Reshaping a minibinder against a phage AdoMet_MTases domain protein

The binder covers a surface that runs from a helical patch rich in tryptophan and tyrosine, across an exposed strand edge, to a helix bearing charged side chains and leucines. This surface belongs to the target, an AdoMet_MTases domain containing protein from an uncultured Caudovirales phage.

Target sequence: MSNSGLTLNLGSGKDRRDDCINADIRSDVGADWVIDISKLKWGEVVKMGEQYVSIKPGVFERIIAFDVLEHIPDLVKAMTNCRDMLALGGEMHIVVPYELSLGAWQDPTHVRAFNENSWVYYCAWHWYLGWLGTRFEMTHLDFRLSEYGKTLELEEDELLRTPRAVDSMYVVLRKIPV

Starting binder: MNLDNLTPEDKQRMVDEAKAAIRKRADEEGDISQEEADAAIAELEAFAASGEAQDSRKLVDFVLEMWRQVVLKIRIRR

A model of the two together, with the target as the first chain:
Amino acid sequence: MSNSGLTLNLGSGKDRRDDCINADIRSDVGADWVIDISKLKWGEVVKMGEQYVSIKPGVFERIIAFDVLEHIPDLVKAMTNCRDMLALGGEMHIVVPYELSLGAWQDPTHVRAFNENSWVYYCAWHWYLGWLGTRFEMTHLDFRLSEYGKTLELEEDELLRTPRAVDSMYVVLRKIPV
Amino acid sequence: MNLDNLTPEDKQRMVDEAKAAIRKRADEEGDISQEEADAAIAELEAFAASGEAQDSRKLVDFVLEMWRQVVLKIRIRR
């Protein structure tokens, strides 16, 4: 299985990253790849600097998805496409607003919120999605406190239960065989 | 999750996967002791053997809480 060692910056917006393919659904933010990732068609050729990259299964070693998944209506299809674009052992790095944050619910273009259990369906419960060959395993999970949350002297579980205390979660998922 | 469609095999898979994840954390990560893992697994097995585990909602809720409390490596960053 070939692997180019590339990184996809999904939902890049104006936050372009060097040495990545910067992808966004919007055509006016300067993305290298204008795409709705839930509607991926294999074989598209994308220019990254001086290189041309054919988008084929396993082409990326890393996908960055910061502040994008909450906007995607067909999340399962998007996650399936991301899994398929990753080389085996490749990683998906995710940041999303936490379900009890202001940020989760204030933006009218958000279509869902996330909590710590949102990822089990792509990992241990992959069978529920019909993921029979490969899946993810979670290798990292952390939470960033809001400014309000920083003032609280609460244990971790209590912070996660406290409205407005946690702003976002950072998750790393690694592609593995089932 | 479509609870009406969970088969007995699906339910057993959920239980087995949770037990394996708990053991892995004790064996590989060292974040919990083998005694803590044994206790959590025994609790899960006791629930799975109970009449309450036949209710798909109760089973899913129990497994997800076990996952949250015992399996996940939760970190808080300031």

The binder has 78 residues, and every residue numbered above 100 below is the target's. All structures and effects of replacements are inferred from computer predictions, not measured. Each variant is made from, and compared with, the current lead, which at first is the starting binder.

Q: Is the design a worse binder after M1Y and R68Y?

A: Yes, it is predicted to bind far worse. In the lead, binder Met1 lies on the aromatic patch, and Arg68, in helix 3, forms salt bridges with target Glu116 and Asp157. Tyrosine lacks that charge, a plausible cause, but the variant cannot be placed reliably and neither replacement is isolated.

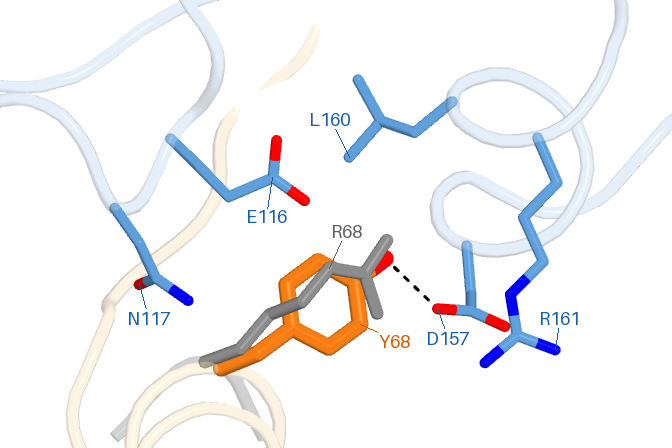
R68Y near target Glu116, Asp157 and Arg161, with the old side chain gray, the new one orange and target residues blue. Each close-up shows one of several predicted models, with close polar atoms joined by dashes; only those that persist from model to model count as bonds in the text.

Q: Could you tell me whether L72M and I76V are likely to hurt the interaction?

A: No, predicted binding stays about the same, so the lead stands. Binder Met72, in a loop, keeps leucine's contacts with target Glu116 and Leu141. In the binder's strand, the smaller Val76 loses target Phe143 but still meets Leu145 and Glu156.

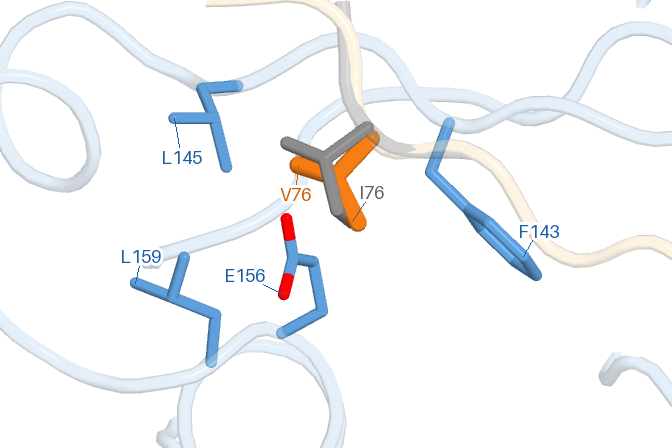
I76V beside target Phe143, Leu145 and Glu156.

Q: Would dropping D10N and W67Y mean missing a better binder?

A: No, expected binding is similar, and neither is kept. Binder Asn10, in helix 1, rests on target Trp127 as aspartate does. Tyr67, in helix 3, retains tryptophan's contact with target Val120 but loses Ala124.

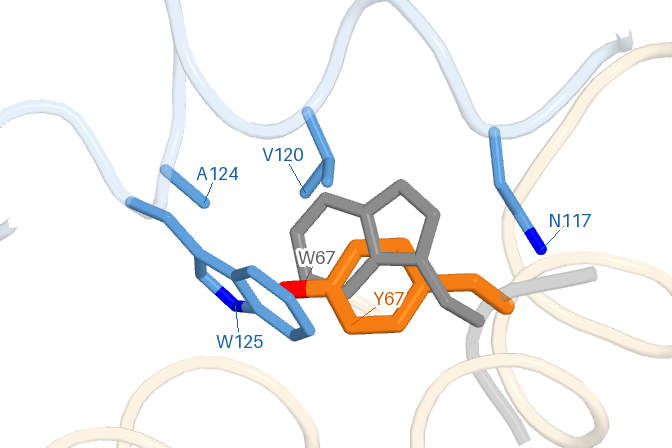
W67Y beside target Val120, Ala124 and Trp125.

Q: Is complex formation favoured or disfavoured by K73F and I76T?

A: Neither, in the prediction, and the lead stays. Binder loop position 73 only grazes the target with either side chain. Thr76 gives up isoleucine's packing against target Phe143, Leu145 and Glu156, and binder Arg75 loses its backbone hydrogen bond to Phe143. New contacts from binder Arg68 and Ile74 may compensate.

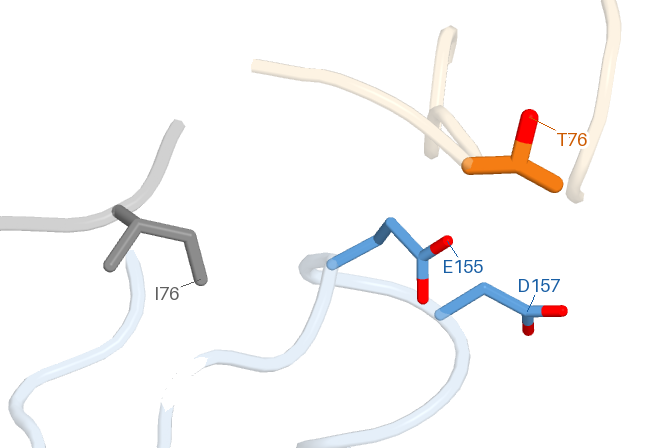
I76T near target Glu155 and Asp157, with the old binder laid onto the new pose.

Q: Do L6Y and L72Y strengthen the binder's hold?

A: Yes, predicted binding strengthens, and this variant becomes the current lead. Binder Leu6, in a loop, only brushes target Trp127, whereas Tyr6 hydrogen-bonds to Tyr121 and lies against Tyr128, while binder Met1 leaves the patch. Tyr72 keeps leucine's contacts and adds hydrogen bonds to target Asn117 and the Glu116 backbone. Tyrosine's ring and hydroxyl seem to suit these partly polar sites, though the credit cannot be divided.

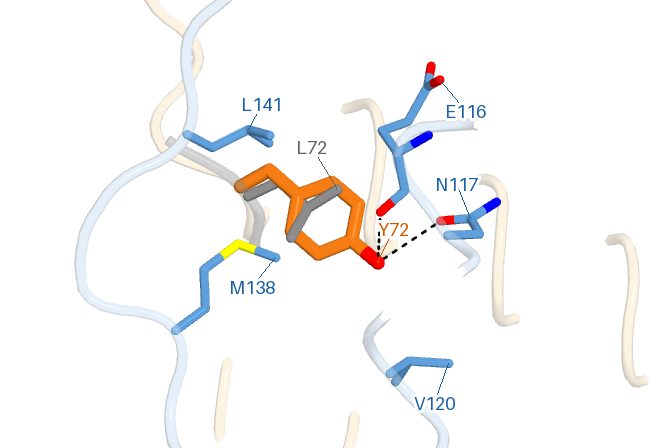
L72Y among target Glu116, Asn117 and Leu141.

Q: How would D10Y and R77E change the interaction?

A: They are predicted to weaken it and are not kept. Binder Tyr10 still touches target Trp127, but binder Glu17 loses its hydrogen bond there. In the strand, Glu77 keeps the backbone pairing yet trades arginine's salt bridge with target Asp142 for a like charge nearby. Either replacement could be responsible.

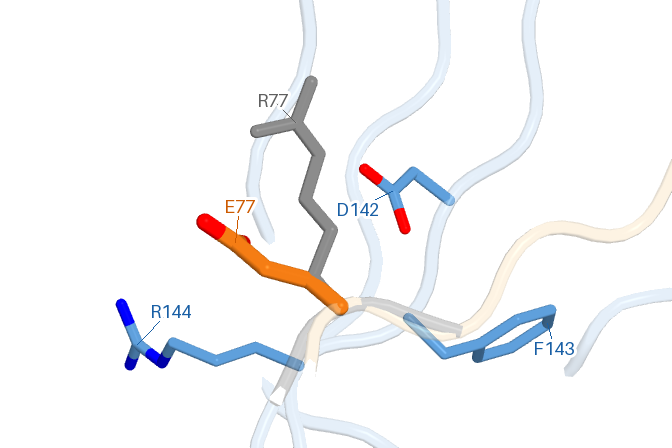
R77E beside target Asp142, Phe143 and Arg144.

Q: Do Y6D and R13P make a worse binder than the current lead?

A: Yes, a far worse one by prediction, with no dependable placement on the target. Aspartate removes the binder ring that meets target Tyr121 and Tyr128. Proline replaces Arg13, which leans on target Trp127, and may also distort helix 1.

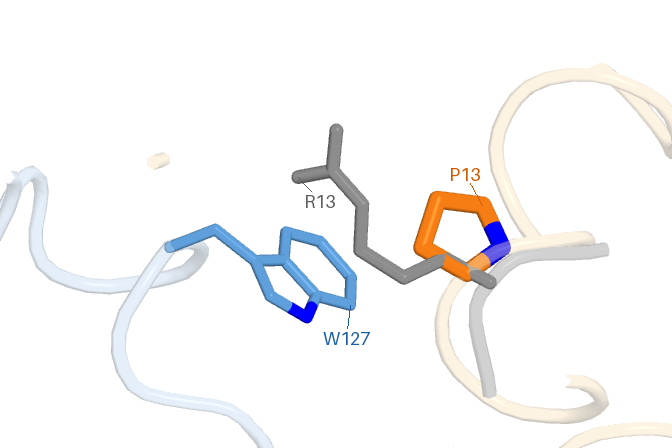
R13P beside target Trp127.

Q: Are R77D and R78Y likely to hurt the interaction?

A: No, modelled binding is about level, and the lead is unchanged. Binder Asp77 keeps the backbone pairing with target Phe143 and Leu145, while the terminal Tyr78 only skims Leu145, where arginine packs. Asp77 also sits near target Asp142, so a negative charge here need not be costly.

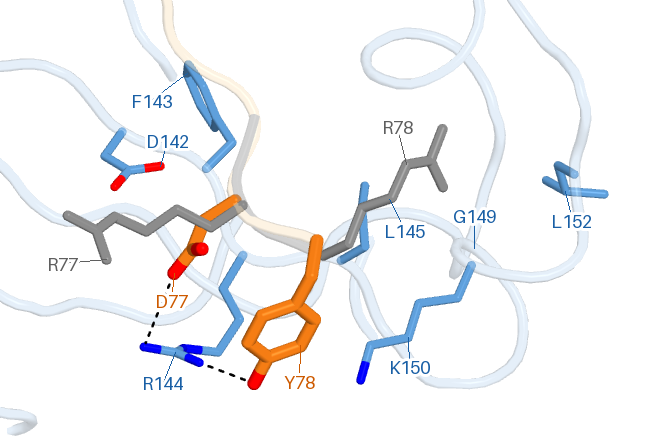
R77D and R78Y near target Asp142, Phe143, Leu145 and Lys150.

Q: Would leaving out Y6W and R13Q mean missing a better binder?

A: No, leave them out, as predicted binding declines. Binder Trp6 contacts target Trp125, Trp127 and Tyr128 but lacks tyrosine's hydrogen bond to Tyr121, while Gln13 stays against Trp127. Binder Glu17, Tyr72 and Arg75 also lose hydrogen bonds, and the wider packing may not repay these losses.

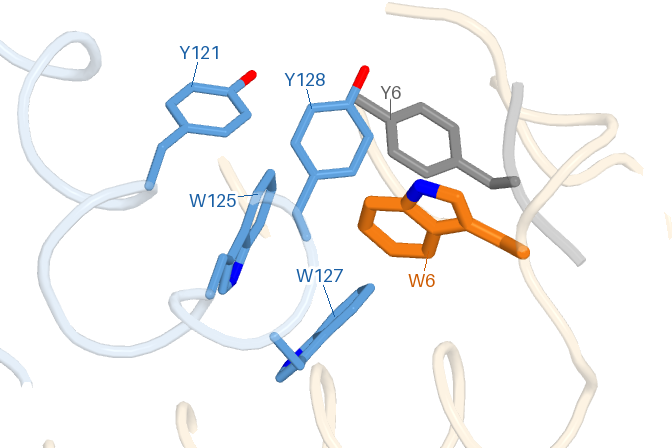
Y6W among target Tyr121, Trp125, Trp127 and Tyr128.

Q: Do R13K and M14W favour or disfavour complex formation?

A: They strongly disfavour it in the prediction, leaving no trustworthy complex. In the lead's helix 1, Arg13 meets target Trp127, and Met14 fits against Trp125 and Trp127. A rigid tryptophan may be too bulky where flexible methionine fits.

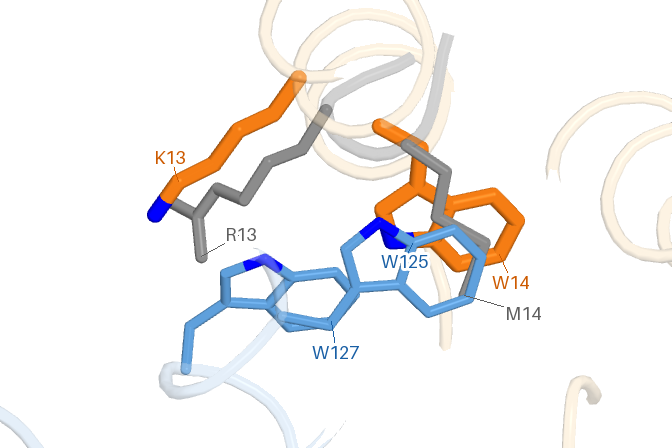
M14W and R13K beside target Trp125 and Trp127.

Q: Do Y6S and E65P tighten the hold on the target?

A: No, expected binding is far weaker, and the binder's position becomes uncertain. Serine is probably too short to make Tyr6's contacts with target Tyr121 and Tyr128. Proline removes binder Glu65, the salt bridge partner of target Arg161, and may disrupt helix 3.

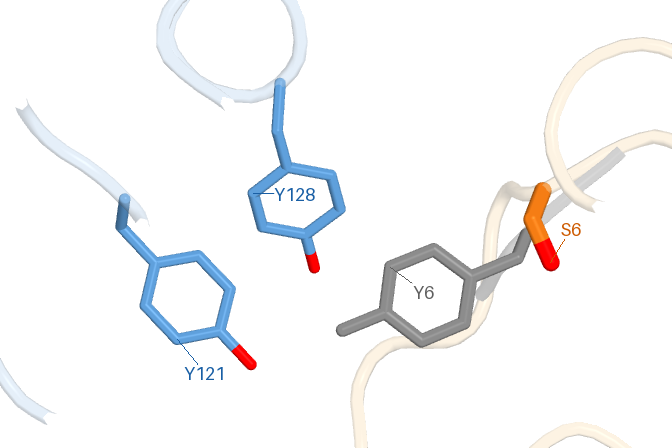
Y6S near target Tyr121 and Tyr128, with the variant laid onto the earlier design's pose.

Q: How would L64I and R68K affect the interaction?

A: They are predicted to weaken it greatly, and no reliable arrangement emerges. In the lead, Leu64 in helix 3 sits against target Asn117 and Trp125, where isoleucine's different branching may fit poorly. Lysine keeps binder Arg68's charge but lacks the broad tip that may help it span target Glu116 and Asp157. Either could account for the loss.

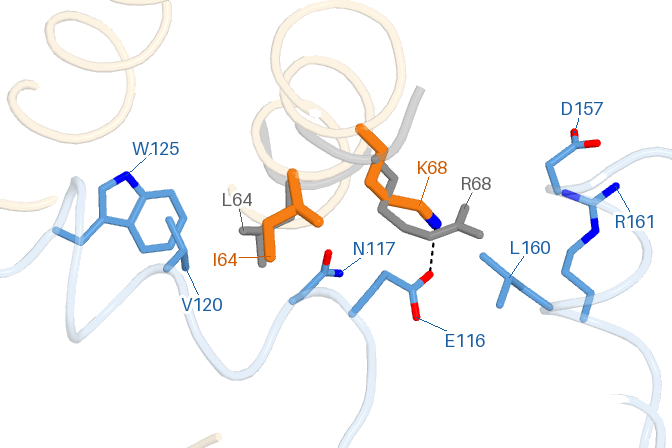
R68K and L64I near target Glu116, Asn117, Trp125 and Asp157.

Q: Is the design a worse binder after W67F?

A: No, it is predicted to bind better and becomes the current lead. Binder Phe67 keeps tryptophan's contacts with target Val120 and Ala124 and adds Trp125. Elsewhere, binder Glu17, Val63 and Ile76 gain packing, although Glu17 and Tyr72 each lose a hydrogen bond. A compact, wholly nonpolar ring seems to suit this spot, since tyrosine, tried alongside D10N, brings no gain.

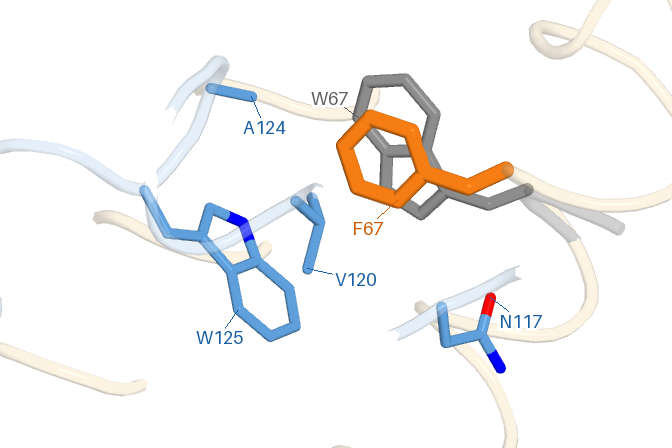
W67F beside target Val120, Ala124 and Trp125.

Q: Could you say whether R77H is likely to hurt the interaction?

A: No, computed binding is much the same, and Arg77 stays. Binder His77 touches target Asp142 and pairs with the Phe143 backbone as arginine does. An added backbone bond to Leu145 brings no clear benefit.

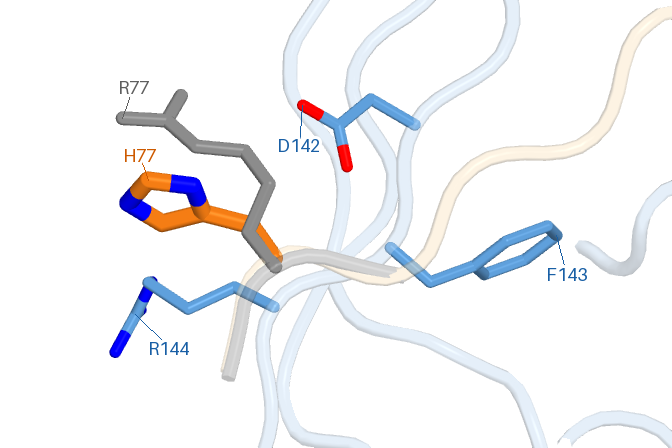
R77H beside target Asp142, Phe143 and Arg144.

Q: Would dropping R68L mean missing a better binder?

A: No, drop it, as predicted binding falls steeply and no credible complex remains. Leucine cannot form binder Arg68's salt bridges with target Glu116 and Asp157. This lone replacement shows that the arginine matters, probably because those bridges outweigh repulsion from nearby target Arg161.

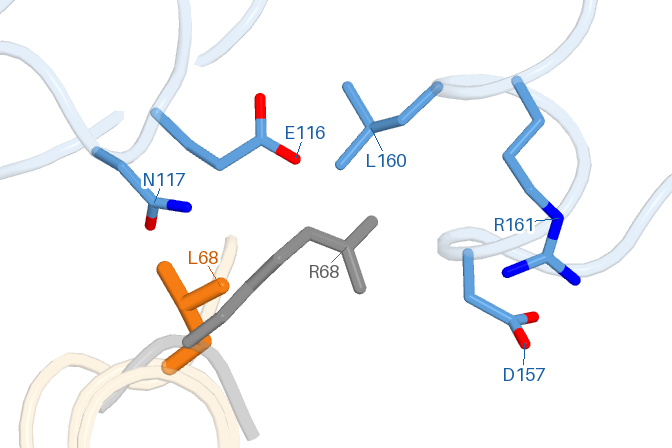
R68L near target Glu116, Asp157 and Arg161.

Q: Is complex formation favoured or disfavoured by R13K and E17T?

A: Favoured, in the prediction, and both are kept. Binder Lys13 lies against target Trp127 as arginine does. Further along helix 1, Thr17 exchanges glutamate's contact with target Ala124 for a hydrogen bond to Trp125, a possible source of the gain, though it is not isolated. Lysine's acceptance here points to M14W as the likelier problem in the earlier pair.

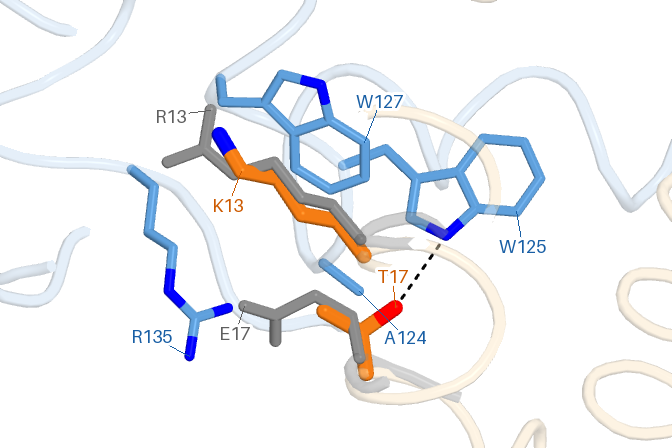
E17T and R13K near target Ala124, Trp125 and Trp127.

The best design carries L6Y, R13K, E17T, W67F and L72Y, and is predicted to bind far better than the start, with a confidently modelled interface.

Final binder: MNLDNYTPEDKQKMVDTAKAAIRKRADEEGDISQEEADAAIAELEAFAASGEAQDSRKLVDFVLEMFRQVVYKIRIRR

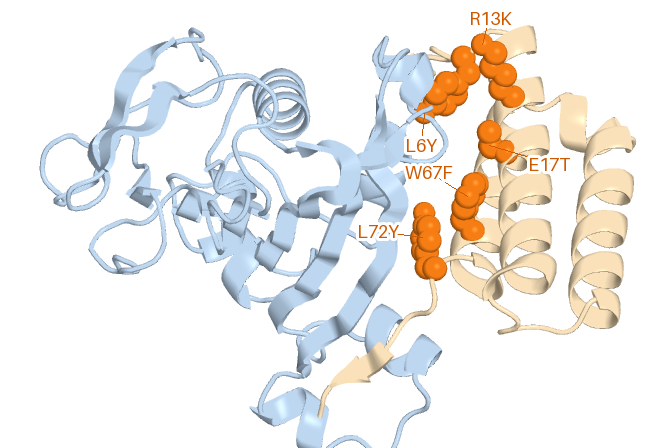
The final complex, with the target pale blue, the binder pale orange and side chains that differ from the start as orange spheres.

On the target's aromatic patch, the predictions favour close packing combined with hydrogen bonds. The binder supplies tyrosine at 6, lysine or arginine at 13, flexible methionine at 14, small polar threonine at 17, leucine at 64 and phenylalanine at 67. Around target Glu116, they favour arginine at 68, which also reaches Asp157, and tyrosine at 72, which bonds to Asn117. Along the strand edge, they favour backbone pairing through binder positions 75 and 77, with more freedom in the side chains at 76 to 78.

The predictions argue most clearly against replacing binder Arg68. On evidence from paired replacements only, they also discourage prolines in the helices, extra bulk at 14, isoleucine at 64 and giving up Tyr6.